A helical minibinder against a LytTr domain

The starting design is a 70-residue helical minibinder that lays its first helix across the strands of a LytTr DNA-binding domain-containing protein from Anaerosporobacter, while its third helix meets a strand and the adjoining loop.

Target sequence: MLVHTEKIESGEDEVIIRYKVMTKQVKDIIEYMSVQVPPILGSIDKEQYILLQNDIYYFESVDNTVFAYTKKNSYETKHTLNELESVVSDRRFFRCNKSVIVNINKIQSLRSNVGNKIDATLDNQEHIIISRRYAKDFRRCLNGEN

Starting binder: QRYREANQKLYNVYREFRRVYYSNPGIDKDELLEEFKNKVNEVLKRLLDDKEDYEDFRDRWQSKFKEFLE

Computed backbone of the complex, before any changes:
Amino acid sequence: MLVHTEKIESGEDEVIIRYKVMTKQVKDIIEYMSVQVPPILGSIDKEQYILLQNDIYYFESVDNTVFAYTKKNSYETKHTLNELESVVSDRRFFRCNKSVIVNINKIQSLRSNVGNKIDATLDNQEHIIISRRYAKDFRRCLNGEN
Amino acid sequence: QRYREANQKLYNVYREFRRVYYSNPGIDKDELLEEFKNKVNEVLKRLLDDKEDYEDFRDRWQSKFKEFLE
Repeated sequence: MLVHTEKIESGEDEVIIRYKVMTKQVKDIIEYMSVQVPPILGSIDKEQYILLQNDIYYFESVDNTVFAYTKKNSYETKHTLNELESVVSDRRFFRCNKSVIVNINKIQSLRSNVGNKIDATLDNQEHIIISRRYAKDFRRCLNGEN
Repeated sequence: QRYREANQKLYNVYREFRRVYYSNPGIDKDELLEEFKNKVNEVLKRLLDDKEDYEDFRDRWQSKFKEFLE
């Protein structure tokens, strides 16, 4: 197995796994990488699921329970929204109001709404409101600023 | 455990009703809220024992959608 490394000056660190056959060795390497970027565990009823961050549209807190929504289902998570902000990619996820963290890559369009809010339409046609308190930071996030 | 399944189901109902609201400008909010309340009651009757006291749980969910409409 060959190992290649490249130092980058900007952007996110990445690992590229090229393989001819999905061997146990390759699976073990992939599994090790997943521990370095922790999965989001979600549950439906008594069953637990491993949720890939890229599949999640948003997290929403309702009555002290945080749900993760994907294209197929909503899943209960054990995290708070504050914990999720530390766990998820800050280049993909943004806290858009006190109850919601949205996946920016799922936003199809934005429209100004009453009260200096932003109405974000997701690519599944759902709407998420970015509240006035968060709108300034959201615009910075879109421009790649901190 | 039973509340965990009810939470999941009610969250899906809540999201469904939000989608209806956004898809239908000018919809009667009071009528939509009443439909949501009826759906919450239907789900809880199906999932929870008749003898369980779930009034607080029901009321919290029904209030969540009322707050959304406001």

On helix 1, Gln8 and Tyr11 lie against target Phe67, Asn12 hydrogen-bonds to target Ser74, and Arg15 and Arg18 pair with target Glu126 and Glu60, respectively. From helix 3, Arg60, Trp61 and Lys64 cover target Val62 and Asp63. All structures and effects described here come from computation, and none has been tested by experiment. Each mutant is built on, and compared with, the best design up to that point, called the working design.

With N7R, in helix 1, the modelled interface improves greatly. Asn7 only grazes target Thr65 and Phe67, whereas arginine lies against both and hydrogen-bonds to Thr65. Its length probably lets it use a surface that asparagine can hardly reach. Binder Trp61 also gains contact with target Asp63, although Gln8 leaves Phe67 and Arg19 loosens against target Glu126. This mutant becomes the working design.

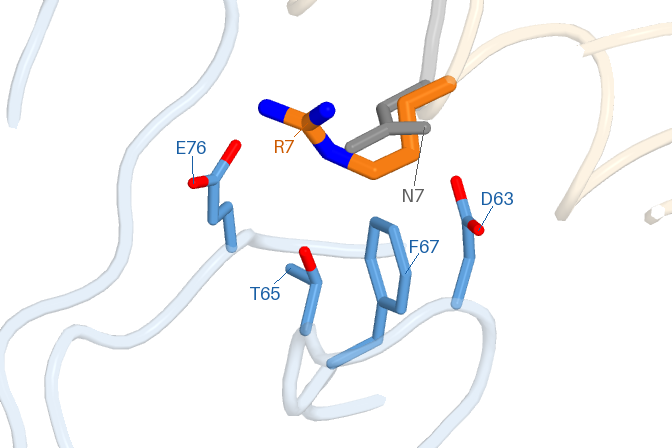
N7R beside target Thr65, Phe67 and Glu76, with the old side chain gray, the new one orange and target residues blue. The close-ups each come from a single predicted structure, whose polar contacts are dashed; only those that persist from model to model count as bonds in the text.

Y22F, farther along helix 1, makes the modelled interface deteriorate. Phenylalanine keeps the tyrosine's contact with target His127 and adds Ile129, while the distant binder Arg4 loses a salt bridge to target Glu76. The local contacts do not explain the result, and Tyr22 stays.

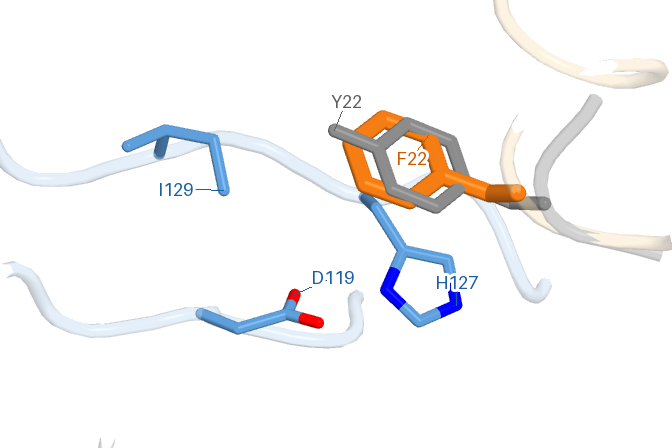
Y22F with target Asp119, His127 and Ile129.

The modelled interface also deteriorates with Y11F, in the middle of helix 1. Either ring rests on target Glu60, Val62, Phe67 and Ser74, but only tyrosine can hydrogen-bond to Glu60. The missing hydroxyl is a plausible cost in this setting, and the working design keeps it for now.

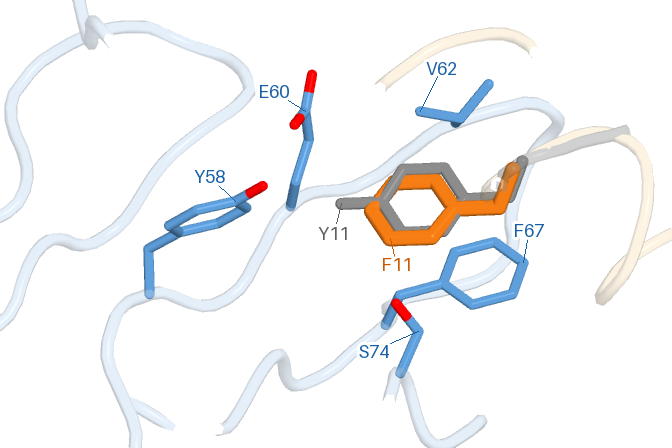
Y11F among target Glu60, Val62, Phe67 and Ser74.

When R4E and Q8L are made together, early in helix 1, the modelled interface improves. In the working design, Gln8 touches target Ile44 and hydrogen-bonds to the backbone of Ser74. Leucine gives up that bond but nestles among Ile44, Phe67, Ser74 and Tyr75, a largely nonpolar patch suited to its side chain. Glu4 forfeits the arginine's bond to the target Asp45 backbone and its salt bridge to Glu76, and now faces that acid with a like charge. Leucine seems the likelier source of the gain, though neither change is tested alone. Both are carried forward, and binder Arg7 now pairs with Glu76.

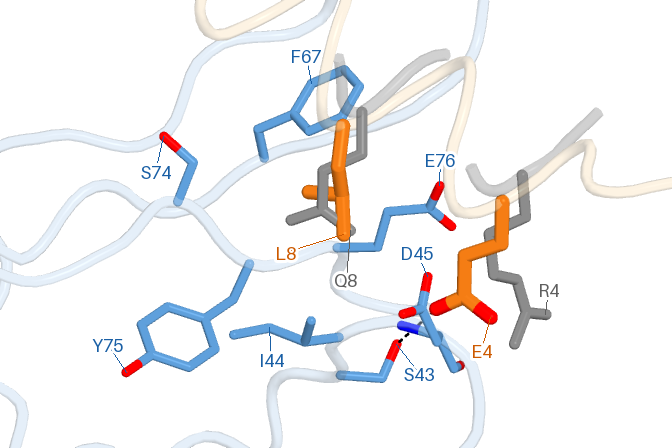
R4E and Q8L near target Ile44, Asp45, Phe67 and Glu76.

Combining E5A and R18I in helix 1 causes the modelled interface to deteriorate sharply. Alanine removes an acid that lay close to target Asp45, while isoleucine cannot reproduce the arginine's hydrogen bond to target Tyr58 or its salt bridge to Glu60. The mutant cannot be placed reliably on the target. Losing Arg18 is the more natural explanation, but the effects are not separated, and neither substitution is kept.

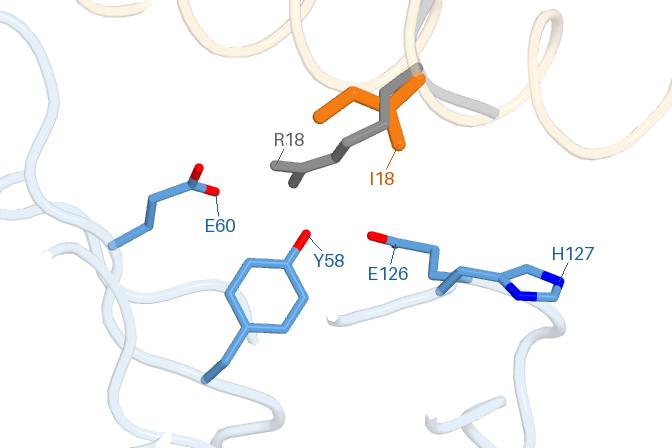
R18I laid onto the earlier design's pose, with target Tyr58, Glu60 and Glu126.

R15H, one helical turn before Arg18, brings a steep deterioration of the modelled interface. Arg15 hydrogen-bonds to target Tyr58 and Tyr69, lies against Tyr69 and forms a salt bridge with Glu126. Histidine still touches all of these, but the hydrogen bond to Tyr69 is gone and the salt bridge becomes a hydrogen bond. Binder Arg18 and Arg19 pick up those partners without rescuing the mutant. A short, mostly neutral ring appears to be a poor stand-in for a long cation, so Arg15 remains.

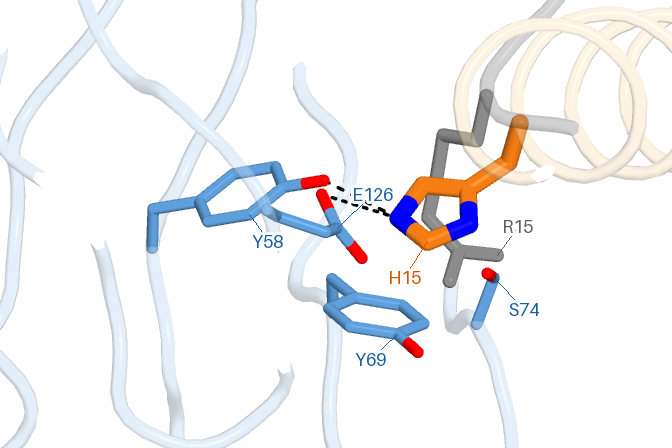
R15H with target Tyr58, Tyr69 and Glu126.

The helix 1 pair L8I and R18G makes the modelled interface deteriorate severely. No dependable pose emerges, so the new contacts cannot be read. Isoleucine changes the shape presented to the patch around target Ile44 and Phe67. Glycine removes the side chain that held target Tyr58 and Glu60, and it also tends to destabilize helices. The pair is discarded.

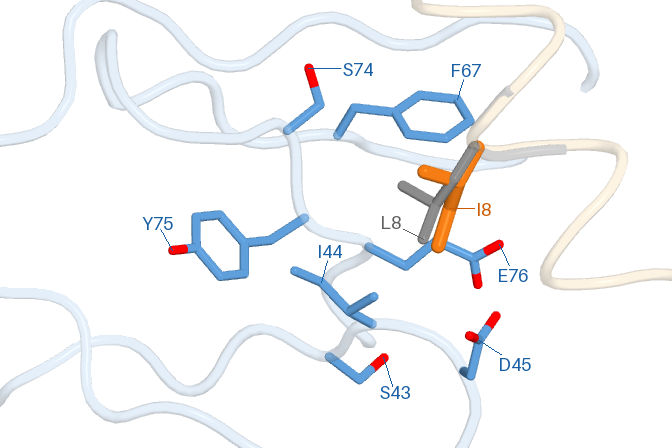
L8I laid onto the earlier design's pose, near target Ile44, Phe67 and Tyr75.

With N12L and R15K, on successive turns of helix 1, the modelled interface deteriorates markedly. Leu12 cannot make the asparagine's hydrogen bond to target Ser74 and scarcely reaches it. Lys15 preserves the salt bridge to target Glu126, the bond to Tyr58 and the packing on Tyr69, but loses the hydrogen bond to Tyr69. Either loss may matter, and retaining the charge is not enough for this mutant, which is set aside.

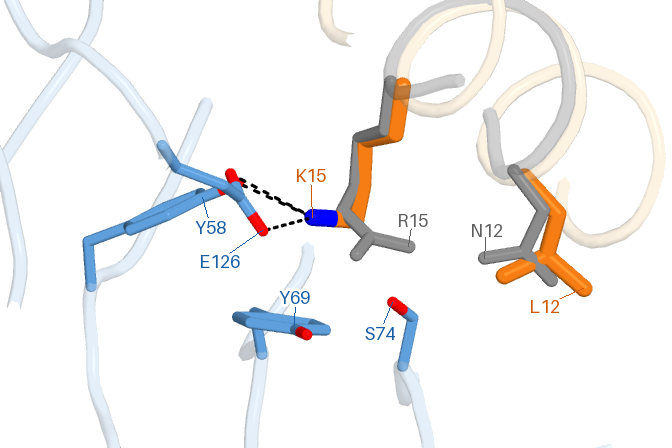
N12L and R15K with target Tyr58, Tyr69, Ser74 and Glu126.

E34A, in helix 2, leaves the modelled interface essentially unchanged. Neither glutamate nor alanine makes lasting contact with the target, which fits the lack of effect. The working design retains Glu34.

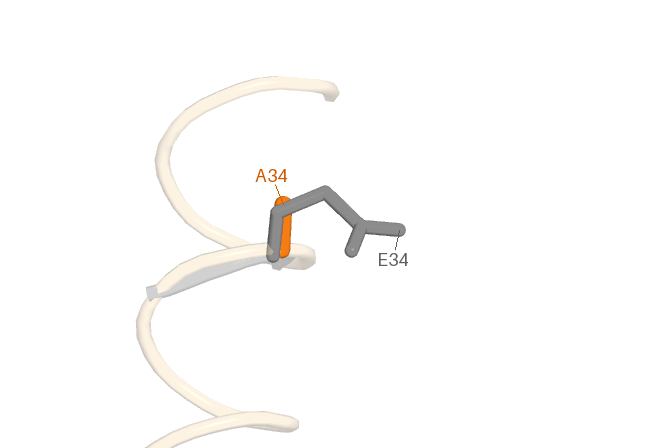
E34A, with no target residue close enough to be drawn.

Back in helix 1, L8F makes the modelled interface deteriorate. Of the leucine's partners on the target, phenylalanine keeps Ile44 but loses Phe67, Ser74 and Tyr75. The rigid ring presumably fits this patch less well, so a larger hydrophobic side chain ends up touching less of it. Leu8 stays.

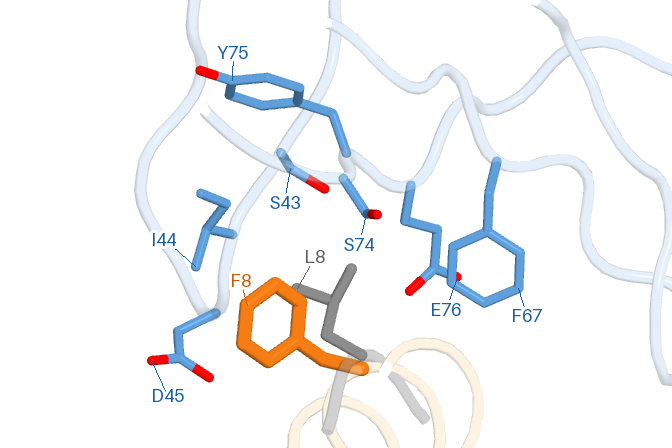
L8F beside target Ile44, Phe67, Ser74 and Tyr75.

The modelled interface holds about level when E4Q is paired with L8I in helix 1. Gln4 replaces the like-charge encounter with target Glu76 by a hydrogen bond, and also bonds to Ser43 and the backbone of Asp45 and Lys46. Ile8 touches target Ile44 and Glu76 but leaves Phe67, Ser74 and Tyr75. A gain at one position may offset a loss at the other, and the pair is not adopted. Isoleucine is evidently tolerable here, which points to R18G as the main problem in the earlier L8I mutant.

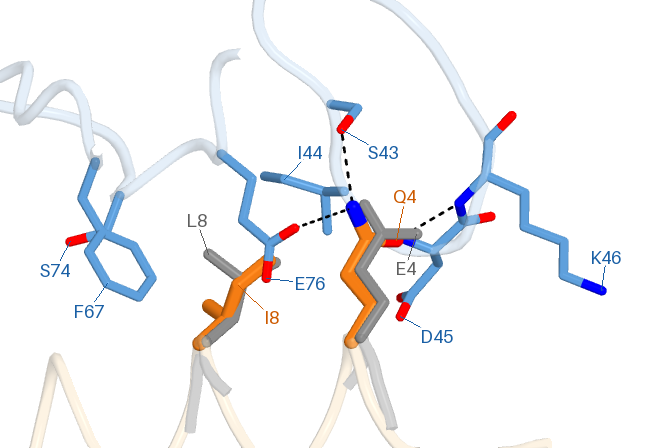
E4Q and L8I with target Ser43, Ile44, Lys46 and Glu76.

R7M together with Y11I, both in helix 1, yields a deterioration of the modelled interface. Methionine retains target Phe67 but loses Thr65 and the salt bridge to Glu76. Ile11 touches target Val62, Phe67 and Tyr69, abandoning Glu60 and Ser74, and binder Leu8 and Arg15 shed contacts too. Nonpolar bulk alone seems not to replace the charge and the ring, and both substitutions are dropped.

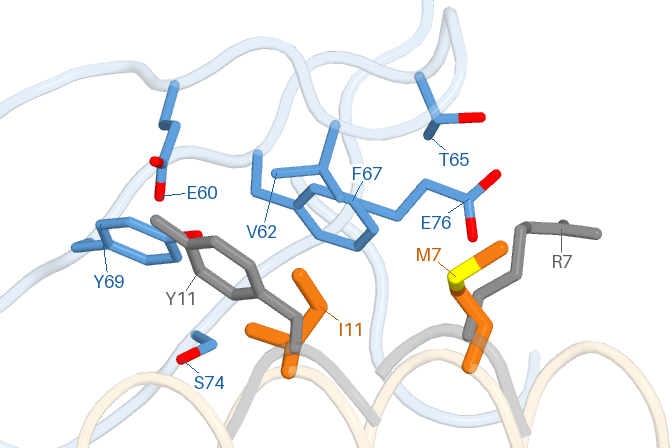
R7M and Y11I with target Glu60, Val62, Phe67 and Glu76.

Under L8Q and Y11T, again in helix 1, the modelled interface deteriorates. Gln8 regains its bond to the target Ser74 backbone but packs only against Ile44. The small Thr11 reaches target Phe67 and Tyr69 while losing Glu60, Val62 and Ser74. Binder Arg15 trades its bonds to target Tyr58 and Tyr69 for backbone bonds nearby, suggesting that thinner packing disturbs the neighbouring polar network. The working design is unaltered.

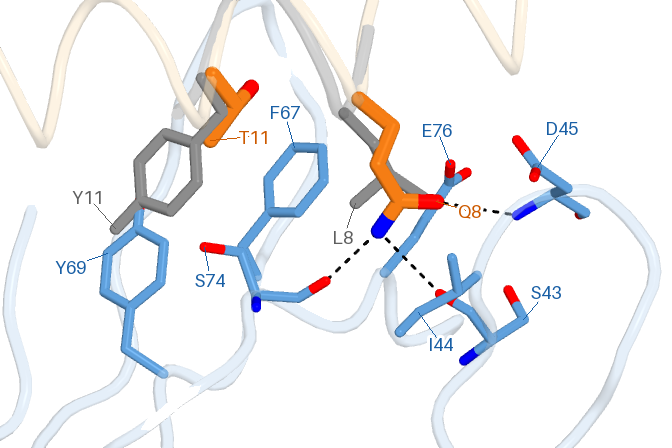
L8Q and Y11T with target Ile44, Phe67, Tyr69 and Ser74.

Pairing E4T with R15H in helix 1 makes the modelled interface deteriorate drastically, and the binder's placement becomes uncertain. Threonine removes the acid near target Glu76, but histidine displaces the arginine that links target Tyr58, Tyr69 and Glu126. Since R15H is very damaging alone, little can be inferred about Thr4. Neither is retained.

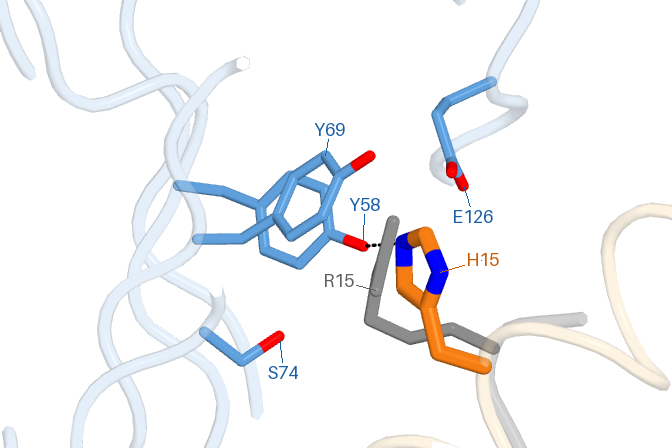
R15H near target Tyr58, Tyr69, Ser74 and Glu126.

For R7D, in helix 1, the deterioration of the modelled interface is large. Aspartate loses the arginine's packing on target Thr65 and Phe67, and it sets a negative charge beside Glu76 where there was a salt bridge. Both short reach and repulsion probably count against it, and Arg7 stays.

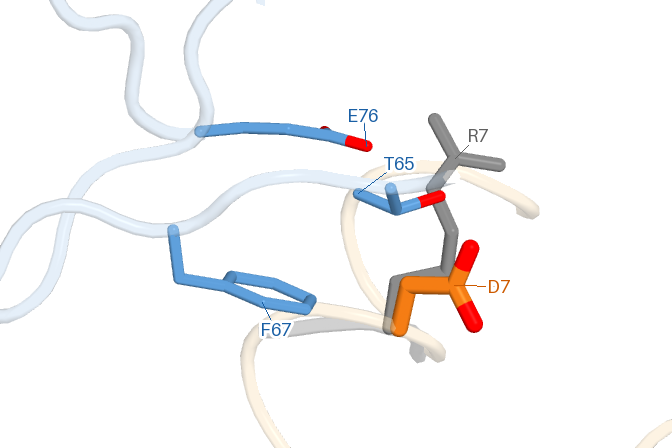
R7D with target Thr65, Phe67 and Glu76.

L8R in helix 1 and R60F in helix 3 together make the modelled interface deteriorate. Arg8 keeps target Ile44 and Phe67 but not Ser74 or Tyr75, and finds no partner for its charge. Phe60 lies on target Val62 and Asp63 at the expense of the salt bridge to Asp63, while binder Trp61 and Lys64 lose packing. Either exchange could be responsible, and neither goes forward.

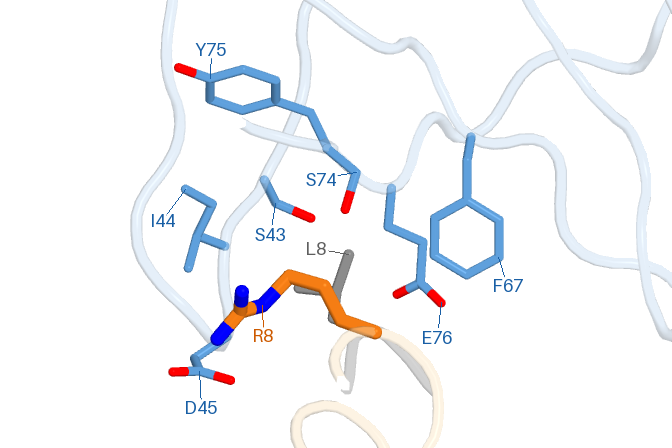
L8R beside target Ile44, Phe67, Ser74 and Tyr75.

The modelled interface deteriorates heavily with the helix 1 combination L8E and R15H. There is no trustworthy pose to inspect. Glutamate would bring a charge to the patch around target Ile44 and Phe67, but the loss of the Arg15 network could account for the result by itself. The mutant is rejected.

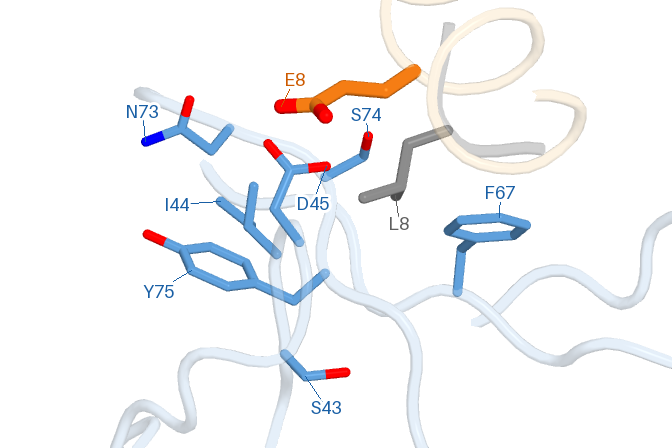
L8E near target Ile44, Asp45, Phe67 and Tyr75.

R7K in helix 1, combined with W61K in helix 3, produces a major deterioration of the modelled interface. Lys7 merely brushes target Thr65, Phe67 and Glu76, all of which arginine engages. Lys61 gains a salt bridge to target Asp63 but surrenders the tryptophan's packing on Val62 and Phe67. The broad, flat groups of arginine and tryptophan may cover this surface better than a slender lysine, and both original residues remain.

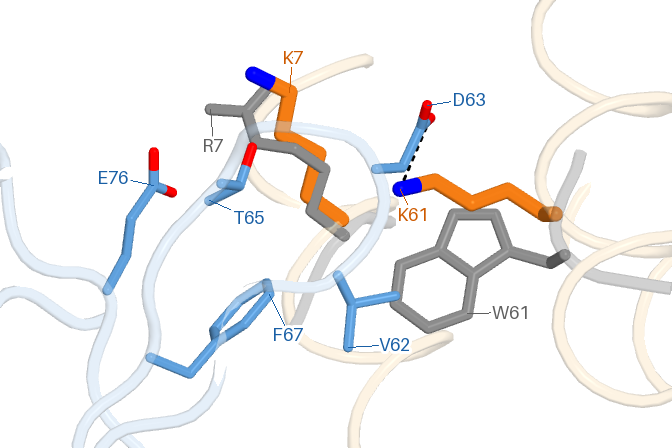
R7K and W61K with target Val62, Asp63, Phe67 and Glu76.

With E5R and Y11F in helix 1, the modelled interface improves. Where Glu5 faced target Asp45 with a like charge, Arg5 lies against it and forms a salt bridge. Phe11 again keeps the ring's packing while losing the hydrogen bond to target Glu60, and binder Tyr14 now touches target Val62. Because Y11F alone was unfavorable earlier, the charge reversal is the likelier benefit, although positions 4 and 8 have changed since that test. Both substitutions are kept.

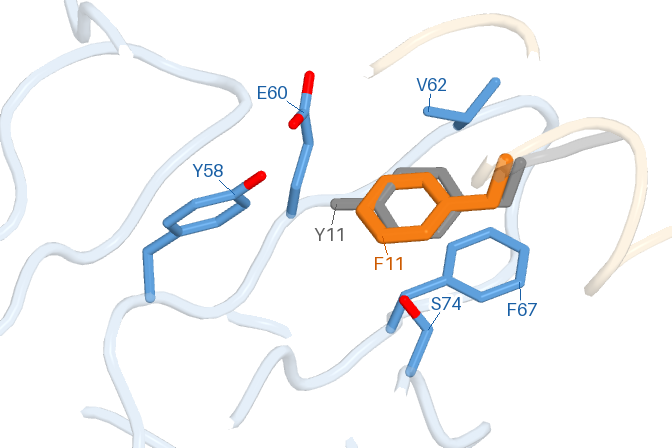
Y11F with target Tyr58, Glu60, Val62 and Phe67.

This mutant is the best design overall. It carries R4E, E5R, N7R, Q8L and Y11F, and its modelled interface is confidently placed and greatly improved over the start.

Final binder: QRYERARLKLFNVYREFRRVYYSNPGIDKDELLEEFKNKVNEVLKRLLDDKEDYEDFRDRWQSKFKEFLE

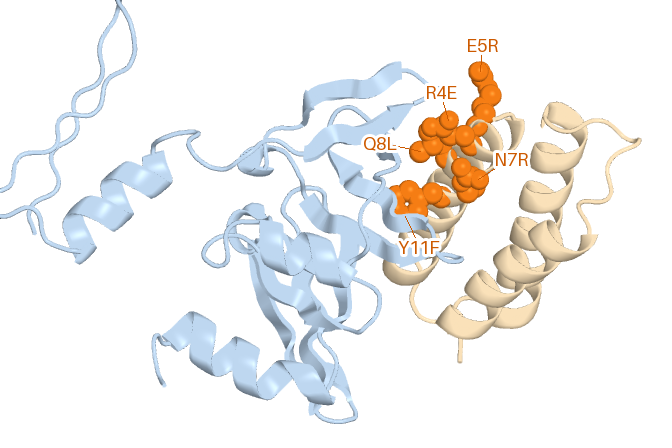
The final complex, with the target pale blue, the binder pale orange and side chains that differ from the start as orange spheres.

Against this target, the predictions favor a helix that combines fitted packing around target Phe67 with arginines directed at the surrounding acids. The clearest preferences are for binder Arg7, across target Thr65 and Phe67 toward Glu76, and Arg15, linking target Tyr58, Tyr69 and Glu126. Position 8 favors leucine over phenylalanine on the Ile44 patch, and position 11 appears to need an aromatic ring, with no evidence that losing its hydroxyl helps. Tyrosine is preferred at position 22.

Paired substitutions give less certain support to binder Arg5 opposite target Asp45, Asn12 at Ser74, Arg18 at Tyr58 and Glu60, and Arg60 and Trp61 over Val62 and Asp63. Position 4 accepts more than one polar side chain, even an acid, and position 34 seems to matter little. The predictions argue against an acid at position 7, histidine at 15, removal of Arg18, and any assumption that lysine can do the work of arginine.